The target was the UPF0125 protein Dda3937_02549.

Target sequence: MPEIRVEVVYALPERQYLRSLTLEEGSTAEQAIQASGLLALRPDIDLGINKIGIFSRPAKLTDVLSDGDRVEIYRPLLADPKELRRQRAERSKNKAR

Starting minibinder sequence: PSHYERLMALLNNAEVIKEWIKGFYPDEDPKILERAFEIYLREKDDVIEDIKEELKGMSEEVIDLFKGNYFFYLVQYSYEMAKQQ

Predicted structure:
Amino acid sequence: MPEIRVEVVYALPERQYLRSLTLEEGSTAEQAIQASGLLALRPDIDLGINKIGIFSRPAKLTDVLSDGDRVEIYRPLLADPKELRRQRAERSKNKAR
Amino acid sequence: PSHYERLMALLNNAEVIKEWIKGFYPDEDPKILERAFEIYLREKDDVIEDIKEELKGMSEEVIDLFKGNYFFYLVQYSYEMAKQQ
């Protein structure tokens, strides 16, 4: 039976989760994420909300994986982007001093 | 090149970022996608400075795991700003 080795990553600044899996050839990104156990471990992950990638490229849950692929679950932006822009402006002003 | 250097090169690669905006938001109004790309071009240096601050002290191994999050962070920032306008 042909099998593939894949990784599933969920990375936060305070903690990075990496799971290595052996799956059947033809397995999808969603199947890898489900098999990784990360959804049970991190209830904050919601595959209807969190975007995913394969080797830092946009991917879909239905994408079929290749041997050696790394599936990445991305966290959503947690701060209001207008607030992030404001915070950057304050830091730039302070650095110039 | 290191993982850090490759990340910096890709964050500055406008053609790749343009493709990522479309790749993550394929059903979005093309006018909003265009606005997101314009925001990326205008603000990327500032956003990349934020990313550099967070990367301080991270090992190359951790950066390798985290790289995709920073591509997505820059893309998501640009997109959300476009949606709010």

All structures and binding effects described here were predicted computationally, and none was measured.

## Design 1: E61R

E61, in binder helix 4, had no persistent contact with the target and was mutated to arginine. Predicted binding was essentially unchanged, and the starting sequence remained the parent. R61 also stayed clear of the target, which probably explains why the charge reversal was tolerated.

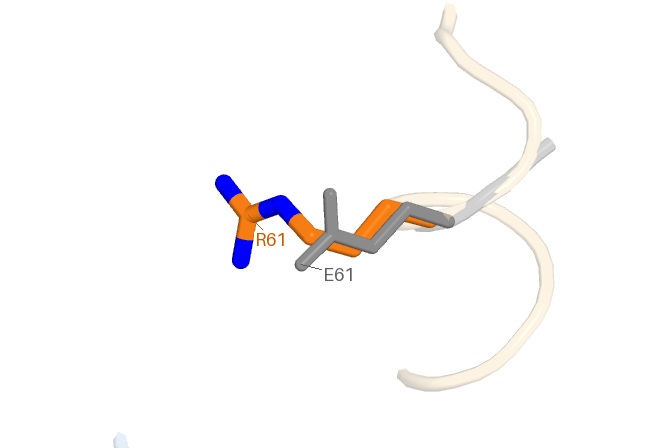
E61R, with no target residue near enough to draw; close-ups show the old side chain in gray, the new one in orange and target residues in blue. Dashes in these pictures mark polar contacts in a single prediction; the text counts only contacts that most of the models share.

## Design 2: W20H

Histidine replaced W20 of binder helix 2, which lay against target loop residues S56, R57 and P58. The mutation improved predicted binding, and this design became the parent. H20 still touched R57 and P58 and formed a hydrogen bond to the S56 backbone, while binder F71 loosened its contact with S56. A smaller, more polar ring may suit the exposed backbone of this loop better than a bulky indole.

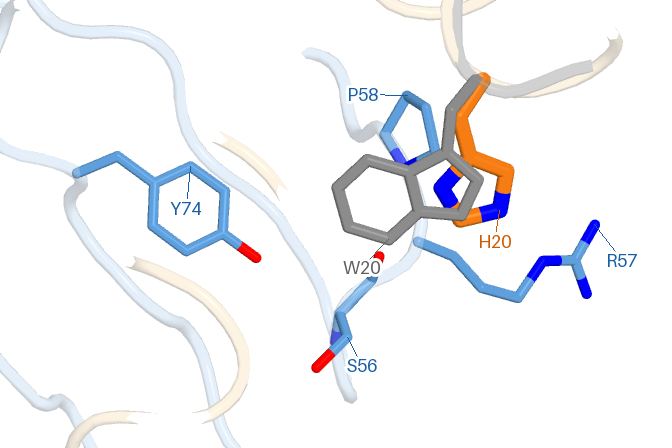
W20H with target S56, R57, P58 and Y74.

## Design 3: D46E

In the parent, D46 of helix 3 rested against target R88. Lengthening it to glutamate left predicted binding about the same, and the mutation was not kept. E46 touched the same arginine, so the extra methylene apparently offered nothing new.

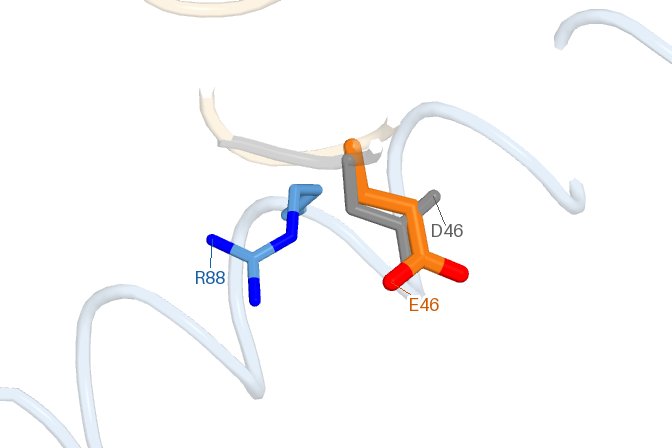
D46E beside target R88.

## Design 4: G68L

G68 of binder helix 4, which only grazed target S56, E72 and Y74, was changed to leucine. Predicted binding was greatly reduced, and glycine was retained. L68 pressed against target F55, S56, E72 and Y74. The backbone of binder F24 lost its hydrogen bond to target K51, and binder K67 came near the similarly charged target R70. The added bulk probably disturbed the close seating of the helix.

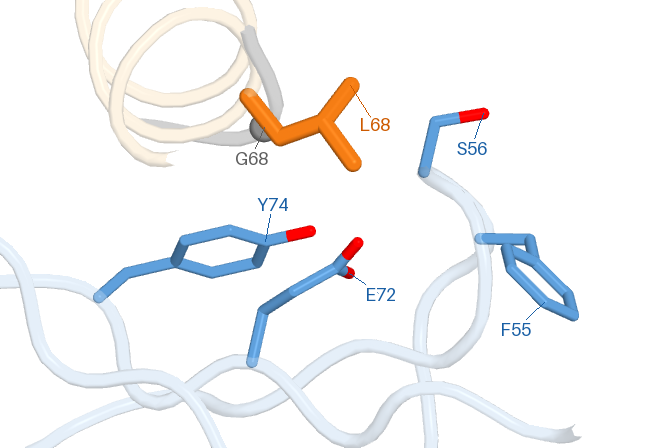
G68L among target F55, S56, E72 and Y74.

## Design 5: F71A and Y77I

Two aromatic residues of binder helix 4 were replaced together. F71 had only brushed target S56, whereas Y77 lay against target P81 and R88 and hydrogen-bonded to the latter. Predicted binding improved, and both mutations were carried forward. A71 made no lasting target contact, binder I77 met target L77, and binder Q84 gained a hydrogen bond to target D80. Pairing two aliphatic side chains may have helped, but neither mutation was tested alone.

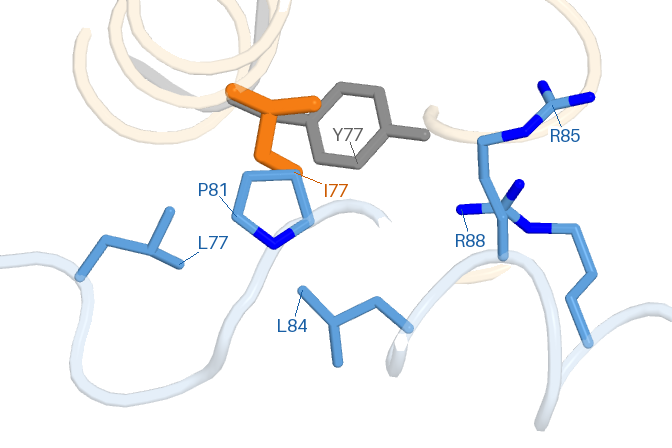
Y77I with target L77, P81, L84, R85 and R88.

## Design 6: N69H and F72Y

Both mutations fell in binder helix 4, where N69 touched target Y74 and hydrogen-bonded to the target R75 backbone, and F72 contacted target K51 and Y74. Together they made little difference to predicted binding, and the parent was kept. H69 leaned on R75 without the hydrogen bond, Y72 preserved the contacts of phenylalanine, and binder Q76 gained contact with target P76. Small gains and losses may have canceled.

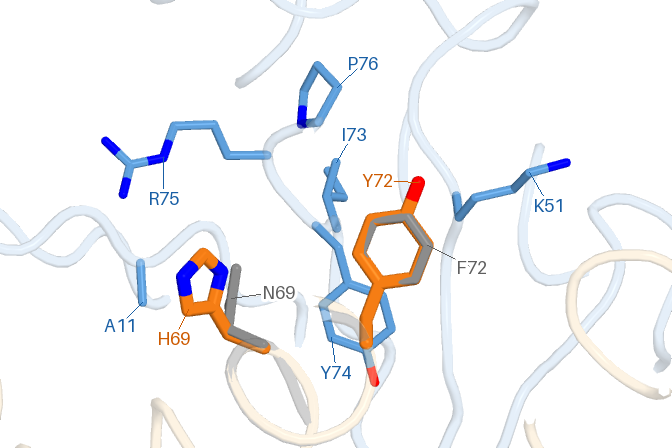
N69H and F72Y with target A11, K51, I73, Y74, R75 and P76.

## Design 7: E80I

Isoleucine was substituted for E80, a residue of binder helix 4 that touched target P81. No appreciable change in predicted binding followed, so glutamate stayed. I80 reached target L77 as well as P81, but extending the nonpolar contact here seemed to add little.

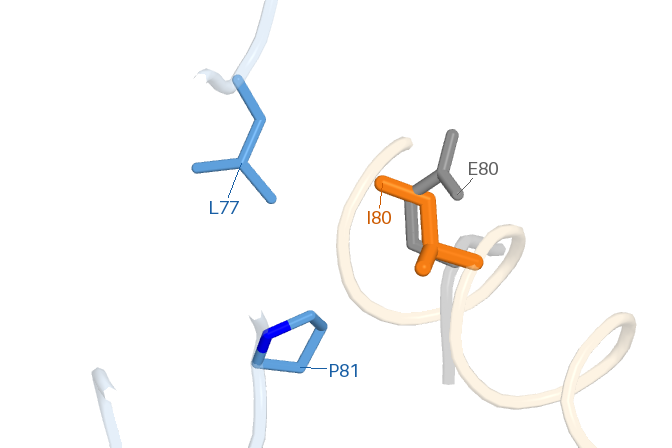
E80I next to target L77 and P81.

## Design 8: V47D

V47 of binder helix 3, in marginal contact with target R88, was mutated to aspartate. This sharply reduced predicted binding, and the design was discarded. The complex could not be modelled reliably, so no contacts could be assigned to D47. Valine may support the binder's own helical packing, where a buried charge would be costly.

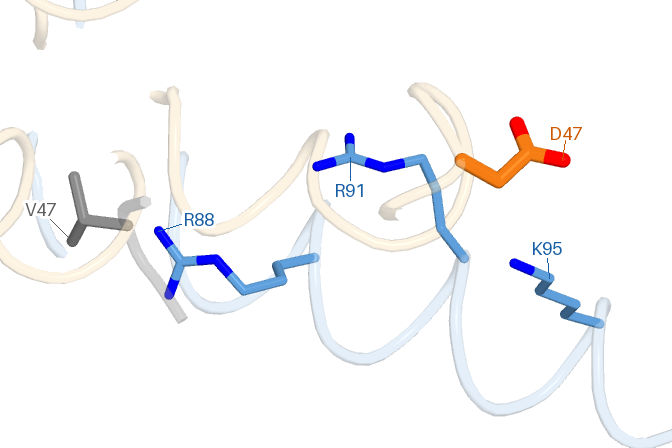
V47D laid onto the parent's pose, with target R88, R91 and K95.

## Design 9: K67R

K67 of binder helix 4 made glancing contact with target S56. With arginine in its place, predicted binding was effectively unchanged, and the parent stood. R67 likewise only skimmed S56, consistent with a peripheral site that accepted either basic residue.

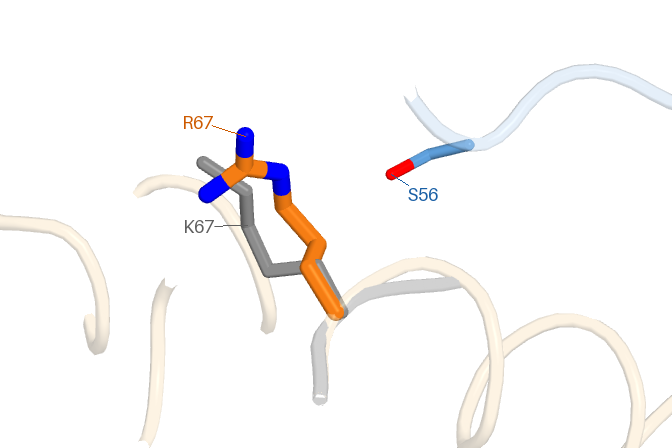
K67R near target S56.

## Design 10: L65S

Serine replaced L65 of binder helix 4, which sat against target strand residues V9 and Q16. Predicted binding was reduced, and leucine was kept. S65 had only faint contact with target A11, Q16 and R70 and did not reach V9. The short, polar side chain probably left uncovered a nonpolar patch that leucine had buried.

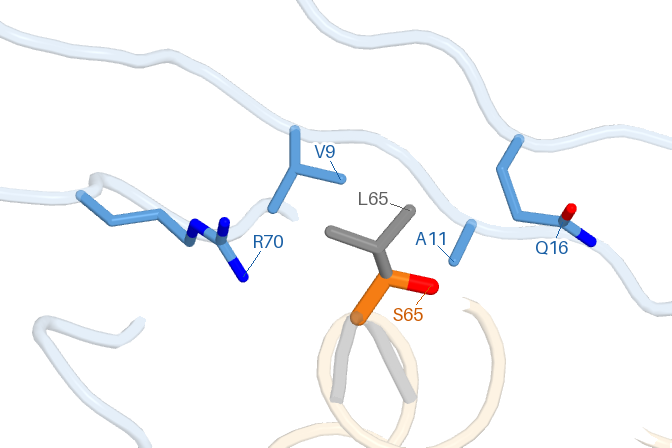
L65S with target V9, A11, Q16 and R70.

## Design 11: H20W and F24Y

This design altered two residues of binder helix 2. H20 hydrogen-bonded to the target S56 backbone and touched target P58. F24 lay against target K51, P58 and Y74, with its backbone hydrogen-bonded to K51. The pair reduced predicted binding and was not adopted.

W20 contacted target S56, R57 and P58, and Y24 kept the packing partners of phenylalanine, but both hydrogen bonds disappeared. Binder Q84 gained one to target R85. Given design 2, the return of tryptophan could account for the decline, leaving the effect of F24Y uncertain.

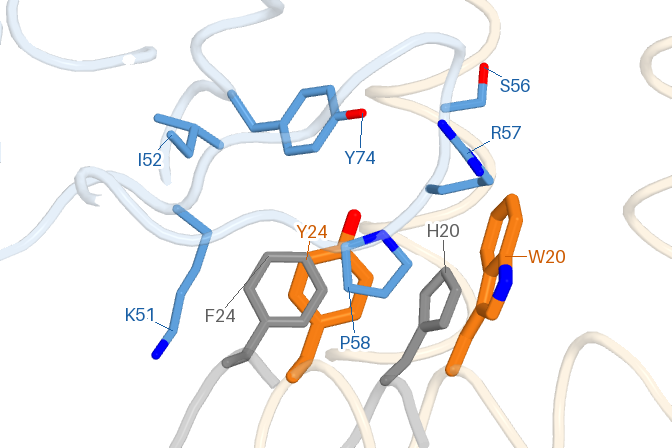
H20W and F24Y with target K51, I52, S56, R57, P58 and Y74.

## Design 12: Y25F

Y25, in the binder loop after helix 2, lightly touched target K51 and was changed to phenylalanine. Predicted binding stayed level with that of the parent, which was retained. F25 settled more fully against K51, suggesting that neither this contact nor the lost hydroxyl mattered much.

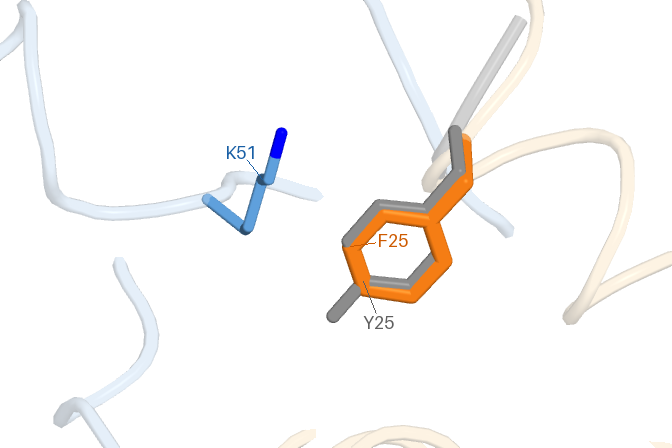
Y25F beside target K51.

## Design 13: E54Q

Glutamine removed the charge of E54, a residue of binder helix 3 that was just within reach of target R75. Predicted binding was largely unaffected, and the mutation was set aside. Q54 had no consistent target contact. The salt bridge from binder D50 to target R88 and the hydrogen bond from binder Q84 to target D80 were also lost, implying that these polar interactions contributed little.

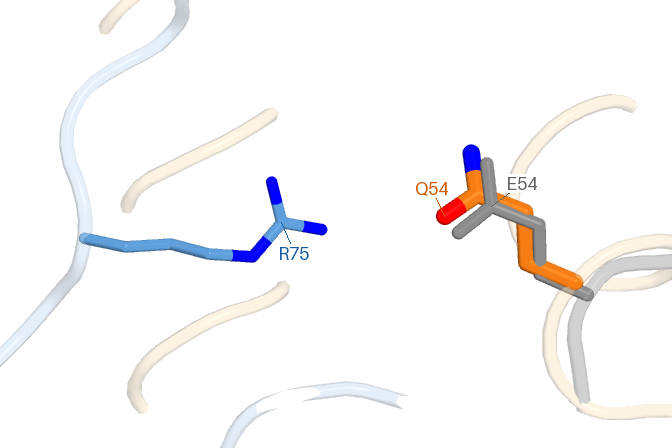
E54Q near target R75.

## Design 14: F24I

Binder F24, which contacted target K51, P58 and Y74 and hydrogen-bonded to K51 through its backbone, was mutated to isoleucine. A large reduction in predicted binding resulted, and phenylalanine was retained. I24 touched only P58, the bond to K51 was gone, and binder Q84 lost its hydrogen bond to target D80. The shorter, β-branched side chain apparently could not span the site as the flat ring had.

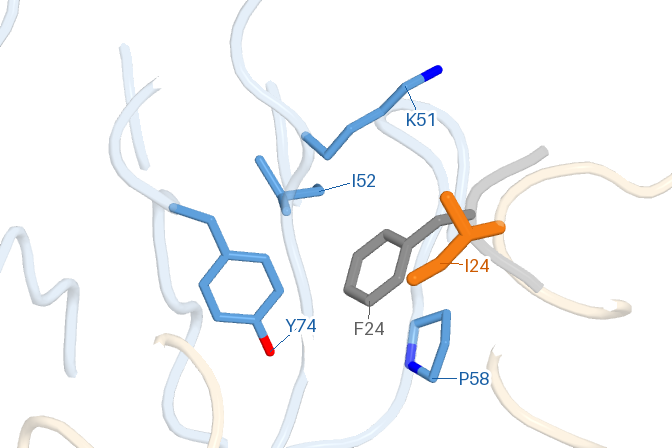
F24I with target K51, I52, P58 and Y74.

## Design 15: H20W and M81L

In the parent, H20 hydrogen-bonded to the target S56 backbone and touched target P58, while M81 of helix 4 rested on target P81 and R85. Changing them to tryptophan and leucine, respectively, reduced predicted binding, and neither mutation was kept. W20 lay along target S56, R57 and P58 without the hydrogen bond, and L81 contacted target P81, K82 and R85. Loss of the histidine was the likelier cause, in line with designs 2 and 11, although M81L was not examined separately.

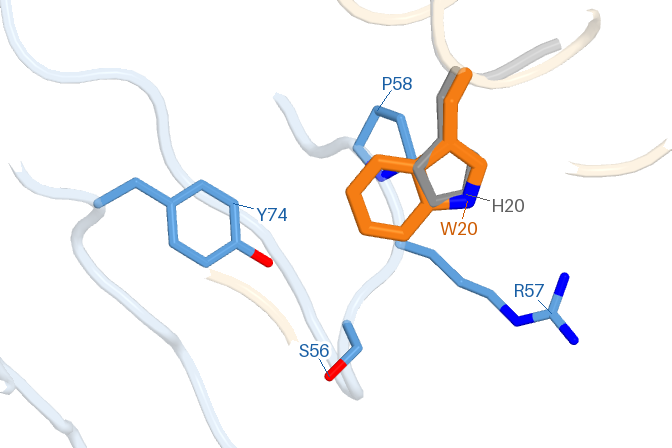
H20W with target S56, R57, P58 and Y74.

## Design 16: F72D

Aspartate replaced F72 of binder helix 4, whose ring lay against target K51 and Y74. The design showed reduced predicted binding and was dropped. D72 still touched both residues but formed no salt bridge with the lysine. A small carboxylate presumably covered this surface less well than a phenyl ring and was costly to remove from water.

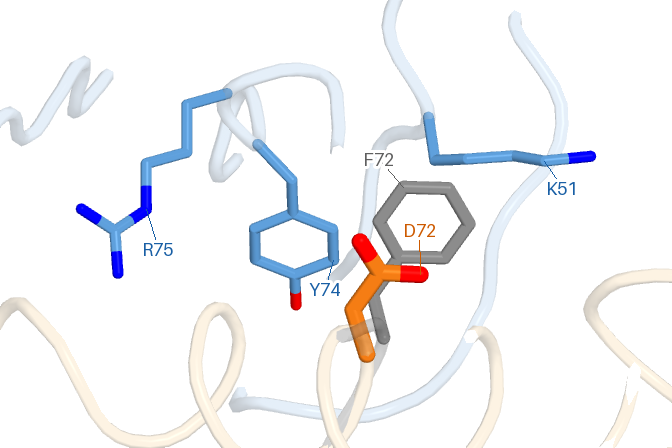
F72D with target K51, Y74 and R75.

## Design 17: F66L

F66 of binder helix 4, in contact with target A11, L12, P13 and Q16, was changed to leucine. Predicted binding was improved, making this design the parent. L66 touched only A11 and L12, but binder E54 and M58 now met target P13, and binder N69 gained a hydrogen bond to the target A11 backbone. The smaller hydrophobic residue may have let its neighbors draw closer to the target.

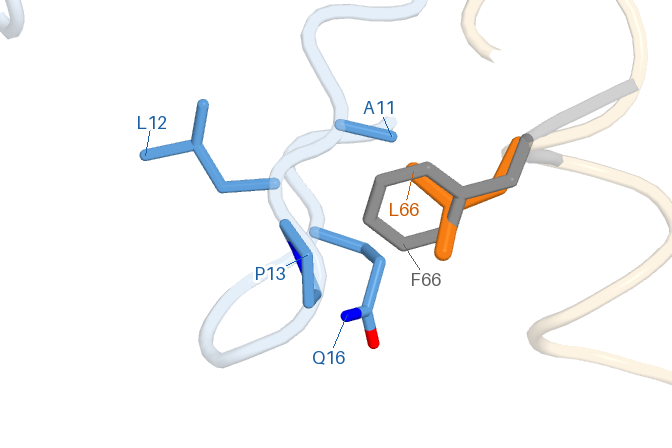
F66L with target A11, L12, P13 and Q16.

## Design 18: F24I and E43S

Binder F24 contacted target K51, P58 and Y74 and held its backbone hydrogen bond to K51, while E43 of binder helix 3 formed salt bridges with target R85 and R88. With isoleucine and serine at these positions, predicted binding was reduced, and the parent was kept.

I24 touched K51 and P58 but lost Y74 and the hydrogen bond. S43 made no regular target contact, and binder R42 no longer sat near the like charge of target R85. F24I probably drove the decline. The reduction was smaller than in design 14, but the parents differed, so the difference could not be credited to E43S.

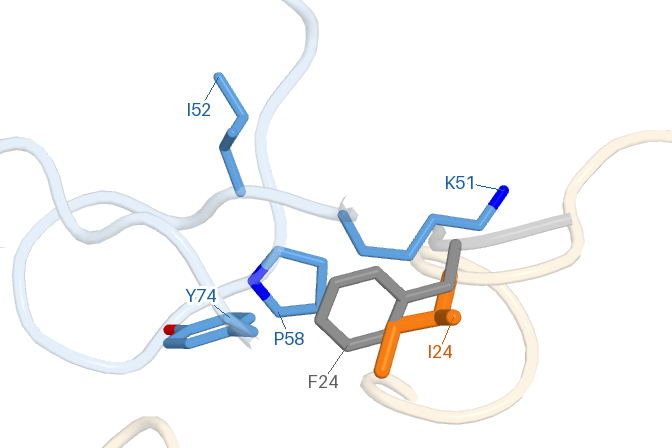
F24I among target K51, I52, P58 and Y74.

## Design 19: F24R and I77V

Arginine replaced binder F24 at its site among target K51, P58 and Y74, and valine replaced binder I77, which touched target L77 and L84. Predicted binding was strongly reduced, and both mutations were rejected.

R24 contacted only K51, bringing like charges together, and V77 kept only L84. Binder Q84 gained contact with target P81, and binder R42 was no longer close to target R85. Binder E54 lost target P13, and binder N69 lost its hydrogen bond to target A11. Repulsion and loss of the ring at position 24 were plausible causes, though I77V may have contributed.

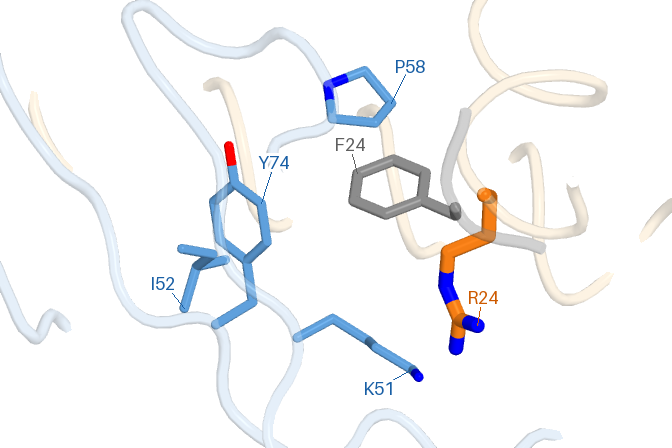
F24R with target K51, I52, P58 and Y74.

## Final design and interface preferences

Design 17 ranked highest overall. It carried W20H, F66L, F71A and Y77I, and its predicted binding was greatly improved over that of the starting sequence, with a confidently modelled interface.

Final sequence: PSHYERLMALLNNAEVIKEHIKGFYPDEDPKILERAFEIYLREKDDVIEDIKEELKGMSEEVIDLLKGNYAFYLVQISYEMAKQQ

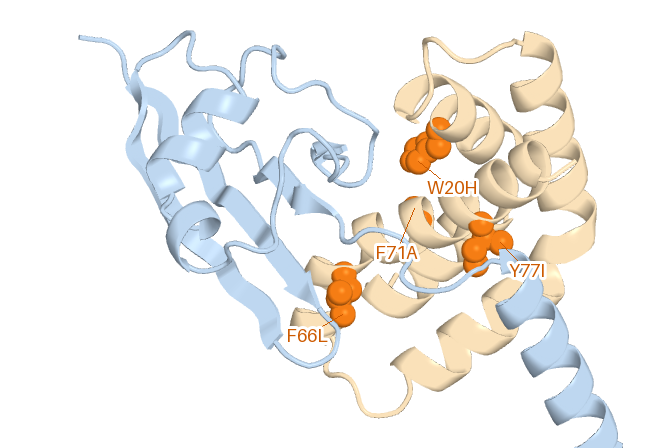
The whole final complex, with the target in pale blue, the binder in pale orange and side chains that differ from the start as orange spheres.

In binder helix 2, the predictions favored histidine over tryptophan at position 20, where it hydrogen-bonded to the target S56 backbone. They also favored phenylalanine at 24, spanning target K51, P58 and Y74.

In helix 4, they favored leucine at 65 and 66 against the target surface around V9, A11 and L12, glycine at the close approach of position 68, and an aromatic ring at 72 against target K51 and Y74. Alanine at 71 and isoleucine at 77 were supported only as a pair. Acidic residues of helix 3 faced target R75, R85, R88 and R91, but their importance was not established.

The predictions argued against isoleucine or arginine at binder position 24, bulk at 68, a small polar residue at 65, and aspartate at 47 or 72. Mutations at 25, 46, 54, 61, 67 and 80 made little difference. Overall, the computed preference was for side chains matched to their sites in size and polarity, since added contact alone did not reliably improve predicted binding.